The target is an archaeal OB domain-containing protein, or possibly one domain of it: MANKRARRRGILKSSVQRLQVKDLKPNRPINRLDLIVLRVYPRRLIYSETYTGPVAAACGRDETGLVGIILWNEQIDLIRIGDIIRFESGWCQMRDGELVVSTGLHGKLRIIDR

The starting binder is an antibody Fv, numbered sequentially along each chain: VH: QVQLQESGAEVMKPGASVKISCKATGYVDSDSYMEWMKQRPGGGLEYIGEILLGDGSTYYNEKFKGKATFTADTSSNTAYMQLSSLTSEDSAVYYCARGFLALAYWGQGTTLTVSS VL: DIELTQSPATLSVTPGDSVSLSCRASQSVHLSLHWYQQKSHEPPRLLIKYAEFLASGIPSRFSGSGSGTDFTLSINSVETEDFGMYFCGQHYTDLITFGGGTKLEIK

Structure prediction before any mutation:
Amino acid sequence: MANKRARRRGILKSSVQRLQVKDLKPNRPINRLDLIVLRVYPRRLIYSETYTGPVAAACGRDETGLVGIILWNEQIDLIRIGDIIRFESGWCQMRDGELVVSTGLHGKLRIIDR
Amino acid sequence: QVQLQESGAEVMKPGASVKISCKATGYVDSDSYMEWMKQRPGGGLEYIGEILLGDGSTYYNEKFKGKATFTADTSSNTAYMQLSSLTSEDSAVYYCARGFLALAYWGQGTTLTVSS
Amino acid sequence: DIELTQSPATLSVTPGDSVSLSCRASQSVHLSLHWYQQKSHEPPRLLIKYAEFLASGIPSRFSGSGSGTDFTLSINSVETEDFGMYFCGQHYTDLITFGGGTKLEIK
């Protein structure tokens, strides 16, 4: 435990790999990805083996490209067009010919600028 | 990677019904919508509506309510559009299309001719 | 319904010319405006998504700009394969609507 402050500073500054949209690959985790929200589509209810509840598609970008977003449950009401959002420990998948990002099973989504 | 194959051209008499199919192949996601468009000769594109392949949820342009009916067969990734009570105004090319952000994939079109 | 008005209706050009096509929305669609190309007897082909982003496989001579109500598709140095119809389409609302199109034809 002697290096707790150093490990925390490293994690906060440079230990988390930040991805850009151009670096995304399907079926891969996302350490950190920052996007500006361009559009949030109307929510719908889904009933699957792993999730029952509201889902919304959305669109985001960074300086390198455009990417789809899947928002689950309370995330839908949190996010507004123009927000800069951050995915941490998220997931990237291919849907209908587009790369799409979400929090997946264990990821986090937060607003970093509004 | 997604390919959309529509059923073949149809020649129909007024008052009949027709069912147009659109089969998706490649990387197909059941959580995706199939969109339907109409294009009359020399005209622009008109949106008819959509169906969500996973649960069959539909949305119709008000102009086409009562004219168009969407169904889907999830096991074959095929969407269907039935057009009823055909008139000469229904003569057009009908497209299915899909895409997560924008309509990136289009069927080849189904030409419908309604003539007496 | 969101009405999309395209202008001009027809644009006659020589290969190598640079051109701009206009799409105006009756109310703001923010960035949810897409451009499609359609050649004779073919389905539409997505060119530009979200006002400015090239679709997969589209040459860089195509570009888009605009937001809100006023949008522009630009073609830098038109090639012979670019002649055909160009449509804008919006998906800001659940009711997708398209413009009437601009015909790009050889002079």

The site spans several target strands and their neighbouring loops. Heavy-chain F100 and L101, in CDR-H3, rest on a largely nonpolar patch that includes target A57, C59, L66, G68 and V100. Charged target residues surround it: the heavy chain meets R44, R95 and D96, while the light chain meets R39, R61 and E98.

All structures and changes in binding described here come from computation, not experiment. Each round is compared with the reference, the best design up to that point.

Round 1. What happens with heavy-chain F100P and L101I, neighbours in CDR-H3?

Result: The pair is predicted to weaken binding. In the reference, F100 covers the nonpolar patch, and L101 lies against target C59, L66 and E98 while its backbone hydrogen-bonds to target Y41. The variant cannot be placed reliably. Proline removes the aromatic ring and constrains the backbone, and isoleucine branches close to it, so either could upset the loop.

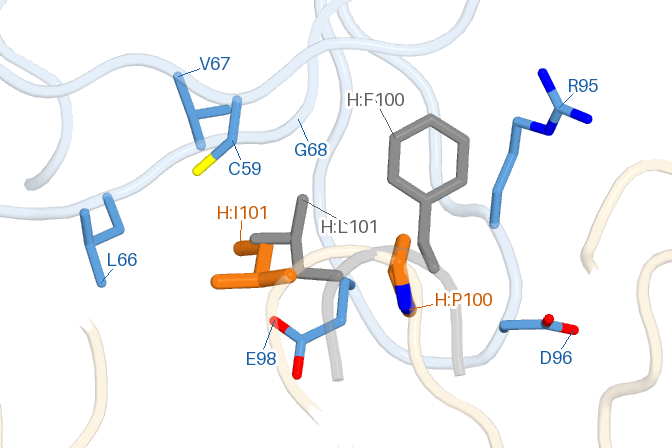
Heavy-chain F100P and L101I are shown with old side chains in gray, new ones in orange and target residues, including C59, L66 and E98, in blue. The close-ups each come from a single predicted structure, whose polar contacts are dashed; the text follows the consensus of the predictions, so the two can differ.

Round 2. How do heavy-chain S32T and Y33L fare in CDR-H1?

Result: Predicted binding weakens, and the model settles on no trustworthy complex. S32 only grazes target D96 in the reference, whereas Y33 lies against target R44. Leucine may be a poor substitute for a flat ring beside arginine, though threonine could also contribute.

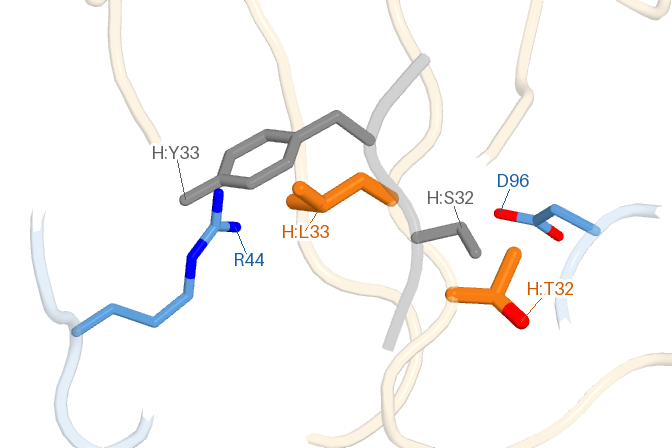
Heavy-chain S32T and Y33L are shown with target R44 and D96.

Round 3. What does heavy-chain F100Y do on its own?

Result: This replacement is predicted to weaken binding. The phenylalanine contacts target A57, G68, I70, E98 and V100, but the tyrosine variant's placement is uncertain. Since only a hydroxyl is added, the patch probably has little tolerance for extra length or polarity.

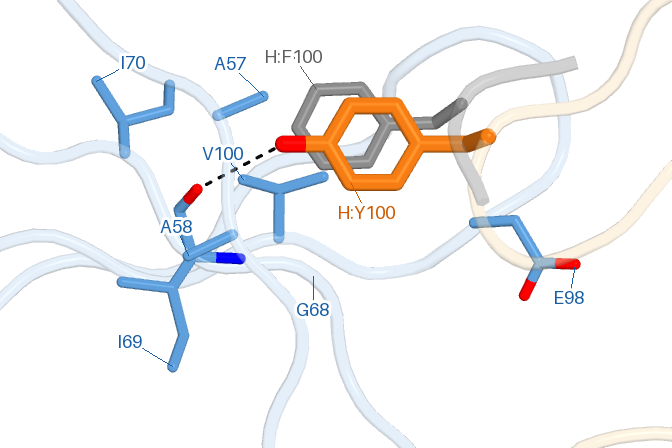
Heavy-chain F100Y is shown with target A57, G68, I70, E98 and V100.

Round 4. What follows from heavy-chain F100N together with light-chain F53L, in CDR-L2?

Result: Weaker binding is predicted, with no dependable pose. Both replacements remove a ring, one from the nonpolar patch and one from target R61 and L66. Small, polar asparagine seems ill suited to the patch, but its effect cannot be separated from the leucine's.

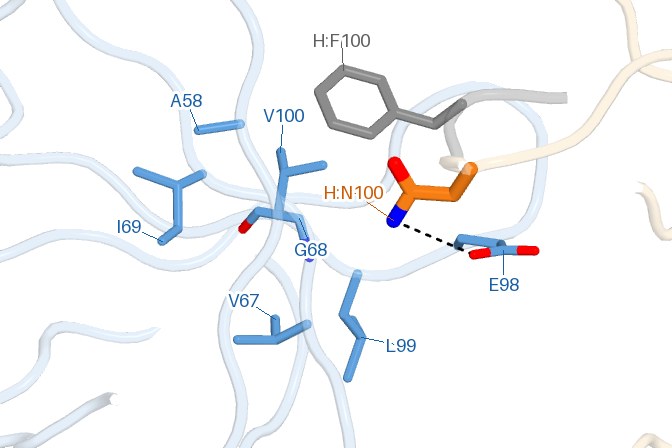
Heavy-chain F100N is shown with target G68, I69, E98 and V100.

Round 5. What is the effect of light-chain S32V, in CDR-L1?

Result: It is predicted to strengthen binding greatly, and the variant becomes the reference. Serine hardly reaches target R39, whereas valine packs against it. Light-chain Y92 gives up its own packing on that arginine, but salt bridges appear from light-chain D94 to target R39 and from light-chain E52 to target R61. Arginine has a hydrocarbon stem beneath its charged tip, and valine may support that stem in a position that favors pairing with aspartate.

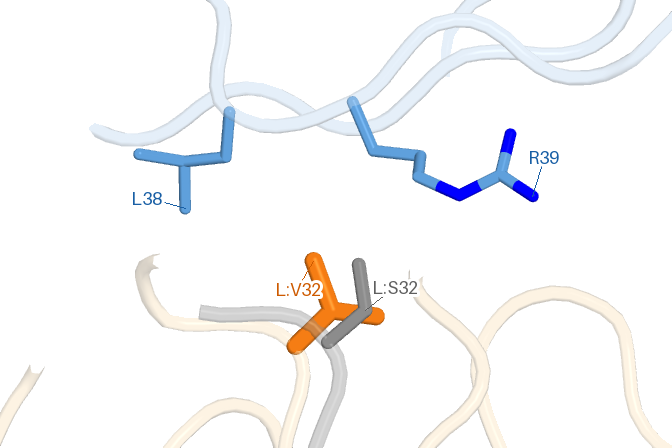
Light-chain S32V is shown with target L38 and R39.

Round 6. How does the design respond to heavy-chain Y33G and light-chain F53L?

Result: Predicted binding falls sharply, and no credible pose emerges. Glycine removes the side chain resting on target R44 and makes CDR-H1 more flexible. Leucine replaces the ring that now spans target R61, G65 and L66. Each replacement could contribute, and neither is tested alone.

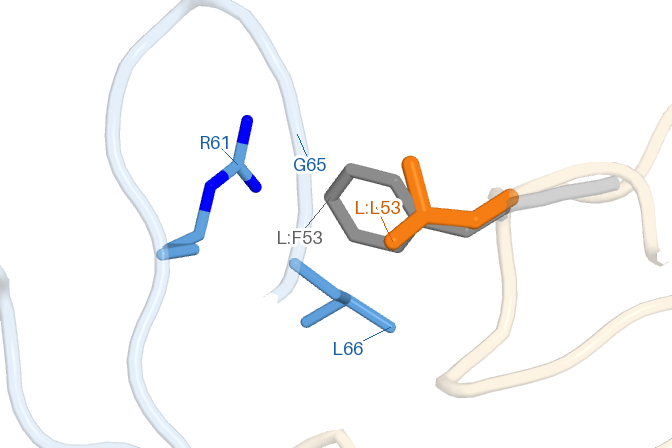
Light-chain F53L, laid onto the reference's pose, is shown with target R61, G65 and L66.

Round 7. What comes of light-chain E52W and T93W, in CDR-L2 and CDR-L3?

Result: Together they are predicted to weaken binding greatly. In the reference, E52 forms a salt bridge with target R61, and T93 just brushes target R39. Tryptophan cannot supply the negative charge, and the added bulk may crowd the interface, although the variant's pose is too uncertain to confirm this.

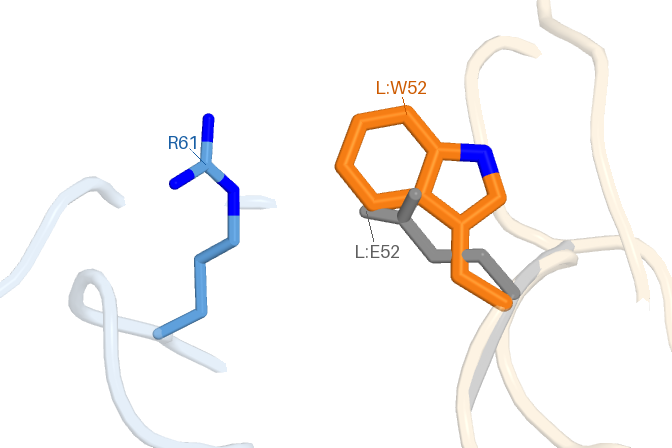
Light-chain E52W is shown with target R61.

Round 8. Where do heavy-chain D31S and S32Y take the design?

Result: The prediction is weaker binding. Position 31 keeps its backbone hydrogen bond to target R44, while position 32 trades a faint contact with target D96 for a faint one with target R44. These contacts do little to explain the decline, though losing a negative charge near target R44 and R95 may matter.

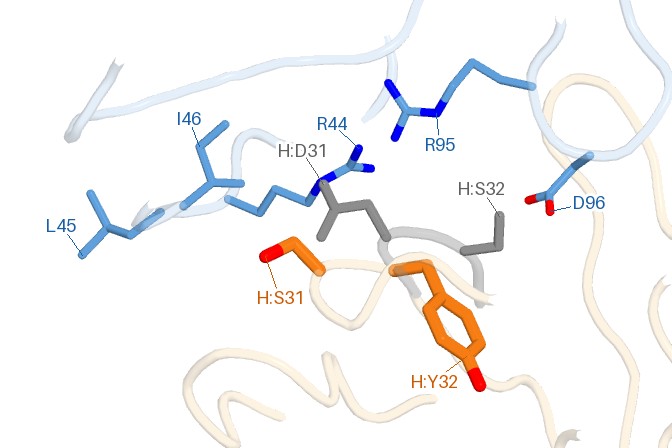
Heavy-chain D31S and S32Y are shown with target R44, R95 and D96.

Round 9. What happens when light-chain F53N accompanies light-chain Y92W, in CDR-L3?

Result: The combination is predicted to strengthen binding and is carried forward. W92 retains the backbone hydrogen bond to target R39 and adds packing against target R39 and I81. N53 keeps contact with target L66 but lets go of target R61 and G65, while heavy-chain F100 regains contact with target I70. The broader tryptophan ring plausibly drives the gain, but this round does not isolate it.

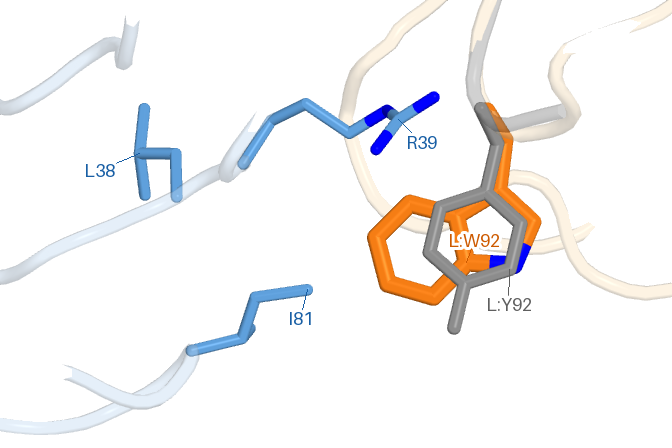
Light-chain Y92W is shown with target L38, R39 and I81.

Round 10. How do heavy-chain L52K, in CDR-H2, and heavy-chain F100D fare?

Result: Much weaker binding is predicted, and the variant has no reliable placement. Lysine brings a positive charge where leucine rests against target R44. Aspartate puts a negative charge on the nonpolar patch, near target E98. Repulsion could arise at either spot, and burying a charge is generally costly.

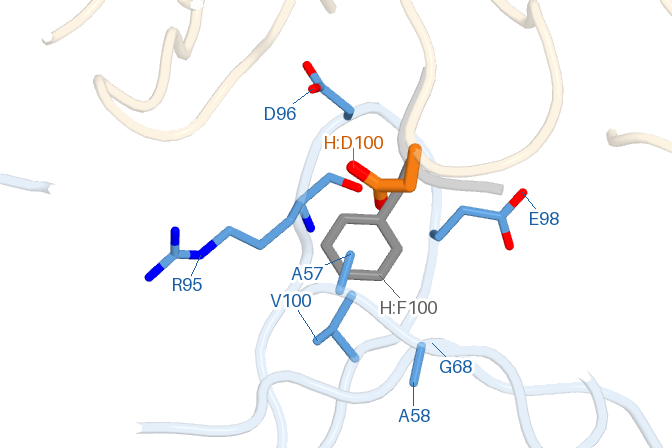
Heavy-chain F100D, laid onto the reference's pose, is shown with target A57, G68, E98 and V100.

Round 11. What do heavy-chain L52Y and Y105H, the latter in CDR-H3, bring?

Result: They are predicted to weaken binding substantially, leaving the pose unresolved. In the reference, L52 contacts target R44, and Y105 lies along target D96 and G97, hydrogen-bonding to the G97 backbone. The shorter histidine may not reach that backbone, and tyrosine may be too bulky at position 52.

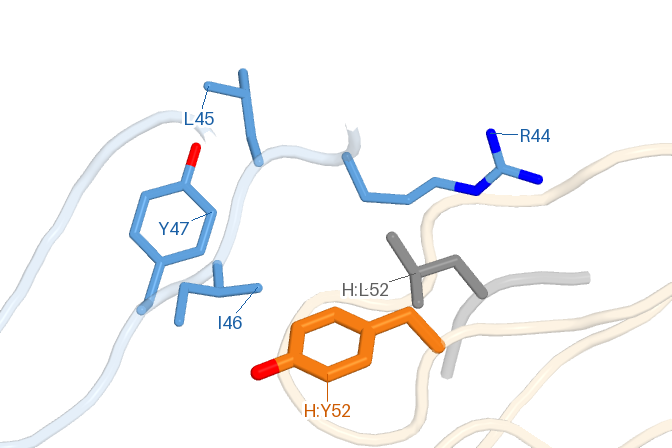
Heavy-chain L52Y is shown with target R44, L45 and I46.

Round 12. What follows from light-chain L31E, in CDR-L1, with the reversion light-chain W92Y?

Result: Binding is predicted to weaken. Glutamate scarcely meets target L38, which leucine packs against in the reference. Tyrosine keeps the backbone hydrogen bond to target R39 but loses tryptophan's packing on target R39 and I81. Heavy-chain Y33, L101 and Y105 also shed contacts with target R44, G68 and G97, respectively. Reduced nonpolar coverage at either light-chain position could account for the decline.

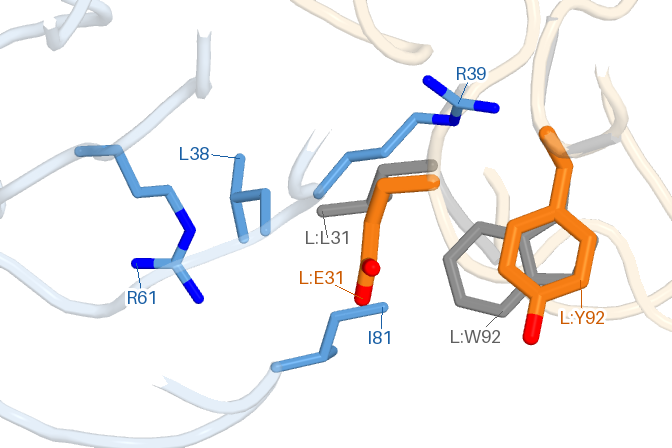
Light-chain L31E and W92Y are shown with target L38, R39 and I81.

Round 13. What is the effect of heavy-chain D55N, in CDR-H2, with the reversion light-chain N53F?

Result: Predicted binding strengthens, making this the new reference. Aspartate only skims target L45, but asparagine hydrogen-bonds to its backbone; an amide can donate a hydrogen bond where a carboxylate cannot. The restored phenylalanine again covers target R61 and G65 as well as L66, and heavy-chain D31 gains a salt bridge with target R44. Both replacements may help.

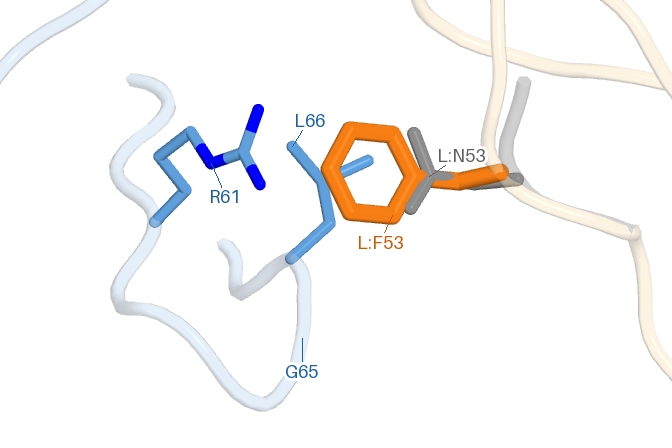
Light-chain N53F is shown with target R61, G65 and L66.

Round 14. How does heavy-chain F100Y fare alongside light-chain Y50F, in CDR-L2?

Result: This pair is predicted to weaken binding. Heavy-chain Y100 gains a hydrogen bond to the backbone of target I69 and a backbone-to-backbone one with target D96, but loses contact with target I70. Light-chain F50 keeps its packing on target L38, R39, C59 and L66, yet lacks the hydroxyl that bonds to target Y41. Either loss could outweigh the new bonds, and round 3 also counts against heavy-chain Y100.

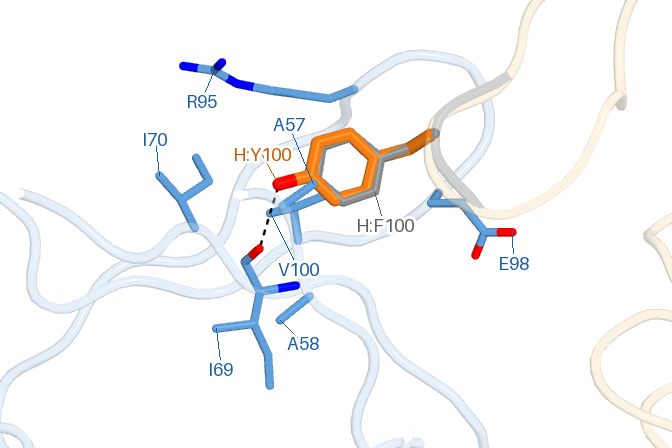
Heavy-chain F100Y is shown with target A57, I69, I70 and V100.

Round 15. What comes of heavy-chain Y33W with light-chain Y50R?

Result: A large loss of binding is predicted, with no convincing pose. Arginine replaces a ring that both packs and hydrogen-bonds, and it brings a positive charge close to target R39. Tryptophan stays aromatic but may not fit where Y33 meets target R44. Their separate effects are unknown.

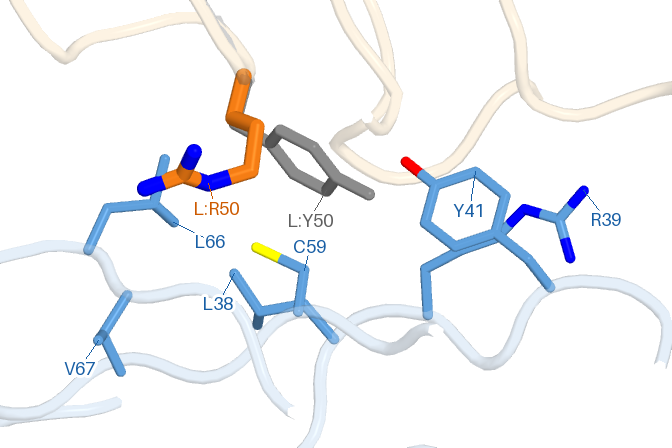
Light-chain Y50R, laid onto the reference's pose, is shown with target L38, R39, Y41, C59 and L66.

Round 16. What happens with heavy-chain Y27V, in CDR-H1, and light-chain F53Y?

Result: The replacements are predicted to strengthen binding, and both enter the reference. Position 27 goes from a marginal contact with target M94 to no lasting contact. Y53 stays on target G65 and L66 but leaves target R61. The salt bridges from heavy-chain D31 to target R44 and from light-chain E52 to target R61 also disappear, so the contacts do not explain the gain.

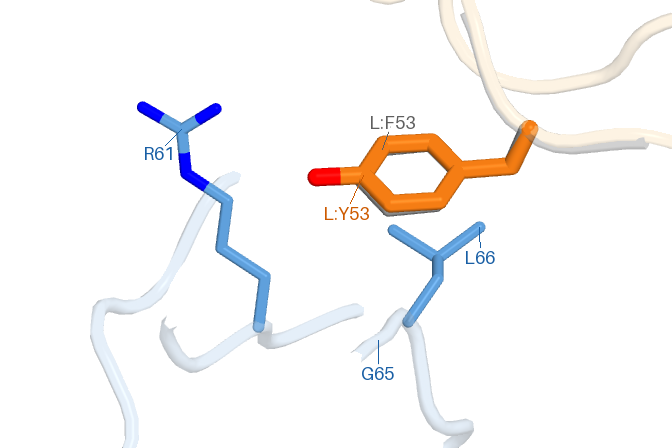
Light-chain F53Y is shown with target R61, G65 and L66.

Round 17. How does the design respond to heavy-chain N55G and L101F?

Result: Predicted binding weakens. Glycine loses the hydrogen bond to the target L45 backbone. F101 keeps leucine's packing and adds target V67, but its backbone no longer bonds to target Y41. Elsewhere on the heavy chain, S32 loses a hydrogen bond to target D96, D29 sits close to that like-charged residue, and F100 and Y105 lose contact with target I69 and G97, respectively. The larger ring may shift the loops, though the glycine could also be responsible.

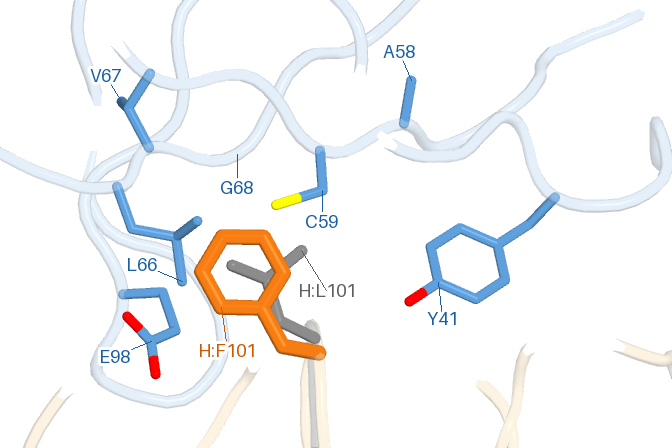
Heavy-chain L101F is shown with target Y41, C59, L66, V67 and G68.

The best design overall comes from round 16. It carries heavy-chain Y27V and D55N and light-chain S32V, F53Y and Y92W, has a confidently modelled interface, and is predicted to bind far more strongly than the start.

Its sequence is: VH: QVQLQESGAEVMKPGASVKISCKATGVVDSDSYMEWMKQRPGGGLEYIGEILLGNGSTYYNEKFKGKATFTADTSSNTAYMQLSSLTSEDSAVYYCARGFLALAYWGQGTTLTVSS VL: DIELTQSPATLSVTPGDSVSLSCRASQSVHLVLHWYQQKSHEPPRLLIKYAEYLASGIPSRFSGSGSGTDFTLSINSVETEDFGMYFCGQHWTDLITFGGGTKLEIK

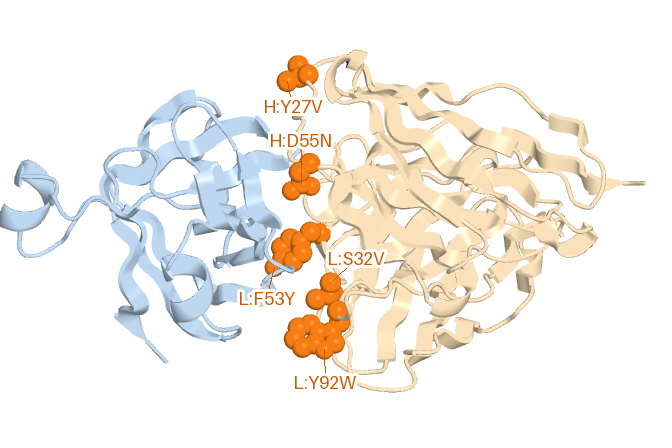
The whole final complex is shown with the target in pale blue, the binder in pale orange and side chains that differ from the start as orange spheres.

For this target, the predictions favor a nonpolar centre filled by heavy-chain F100 and L101, with light-chain Y50 packing alongside and hydrogen-bonding to target Y41. Around target L38, R39 and I81, they favor leucine at light-chain 31, valine at 32 and tryptophan at 92, with light-chain D94 pairing with the arginine's charge. The valine has the clearest support, because it is tested alone.

Farther out, the favored design keeps heavy-chain Y33 and L52 on target R44, an amide at heavy-chain 55 for the target L45 backbone, and heavy-chain Y105 along target D96 and G97. Heavy-chain D29 and R98 and light-chain K49 complement the charges of target R95, D96 and E98, respectively. Light-chain 53 appears more tolerant, since asparagine, phenylalanine and tyrosine each occur in an improved design.

The predictions argue against replacing heavy-chain F100, even with tyrosine. More tentatively, because the evidence comes from paired replacements, they disfavor positive charges beside the target's arginines, charged groups on its nonpolar surfaces, and added bulk that comes at the cost of an existing hydrogen bond.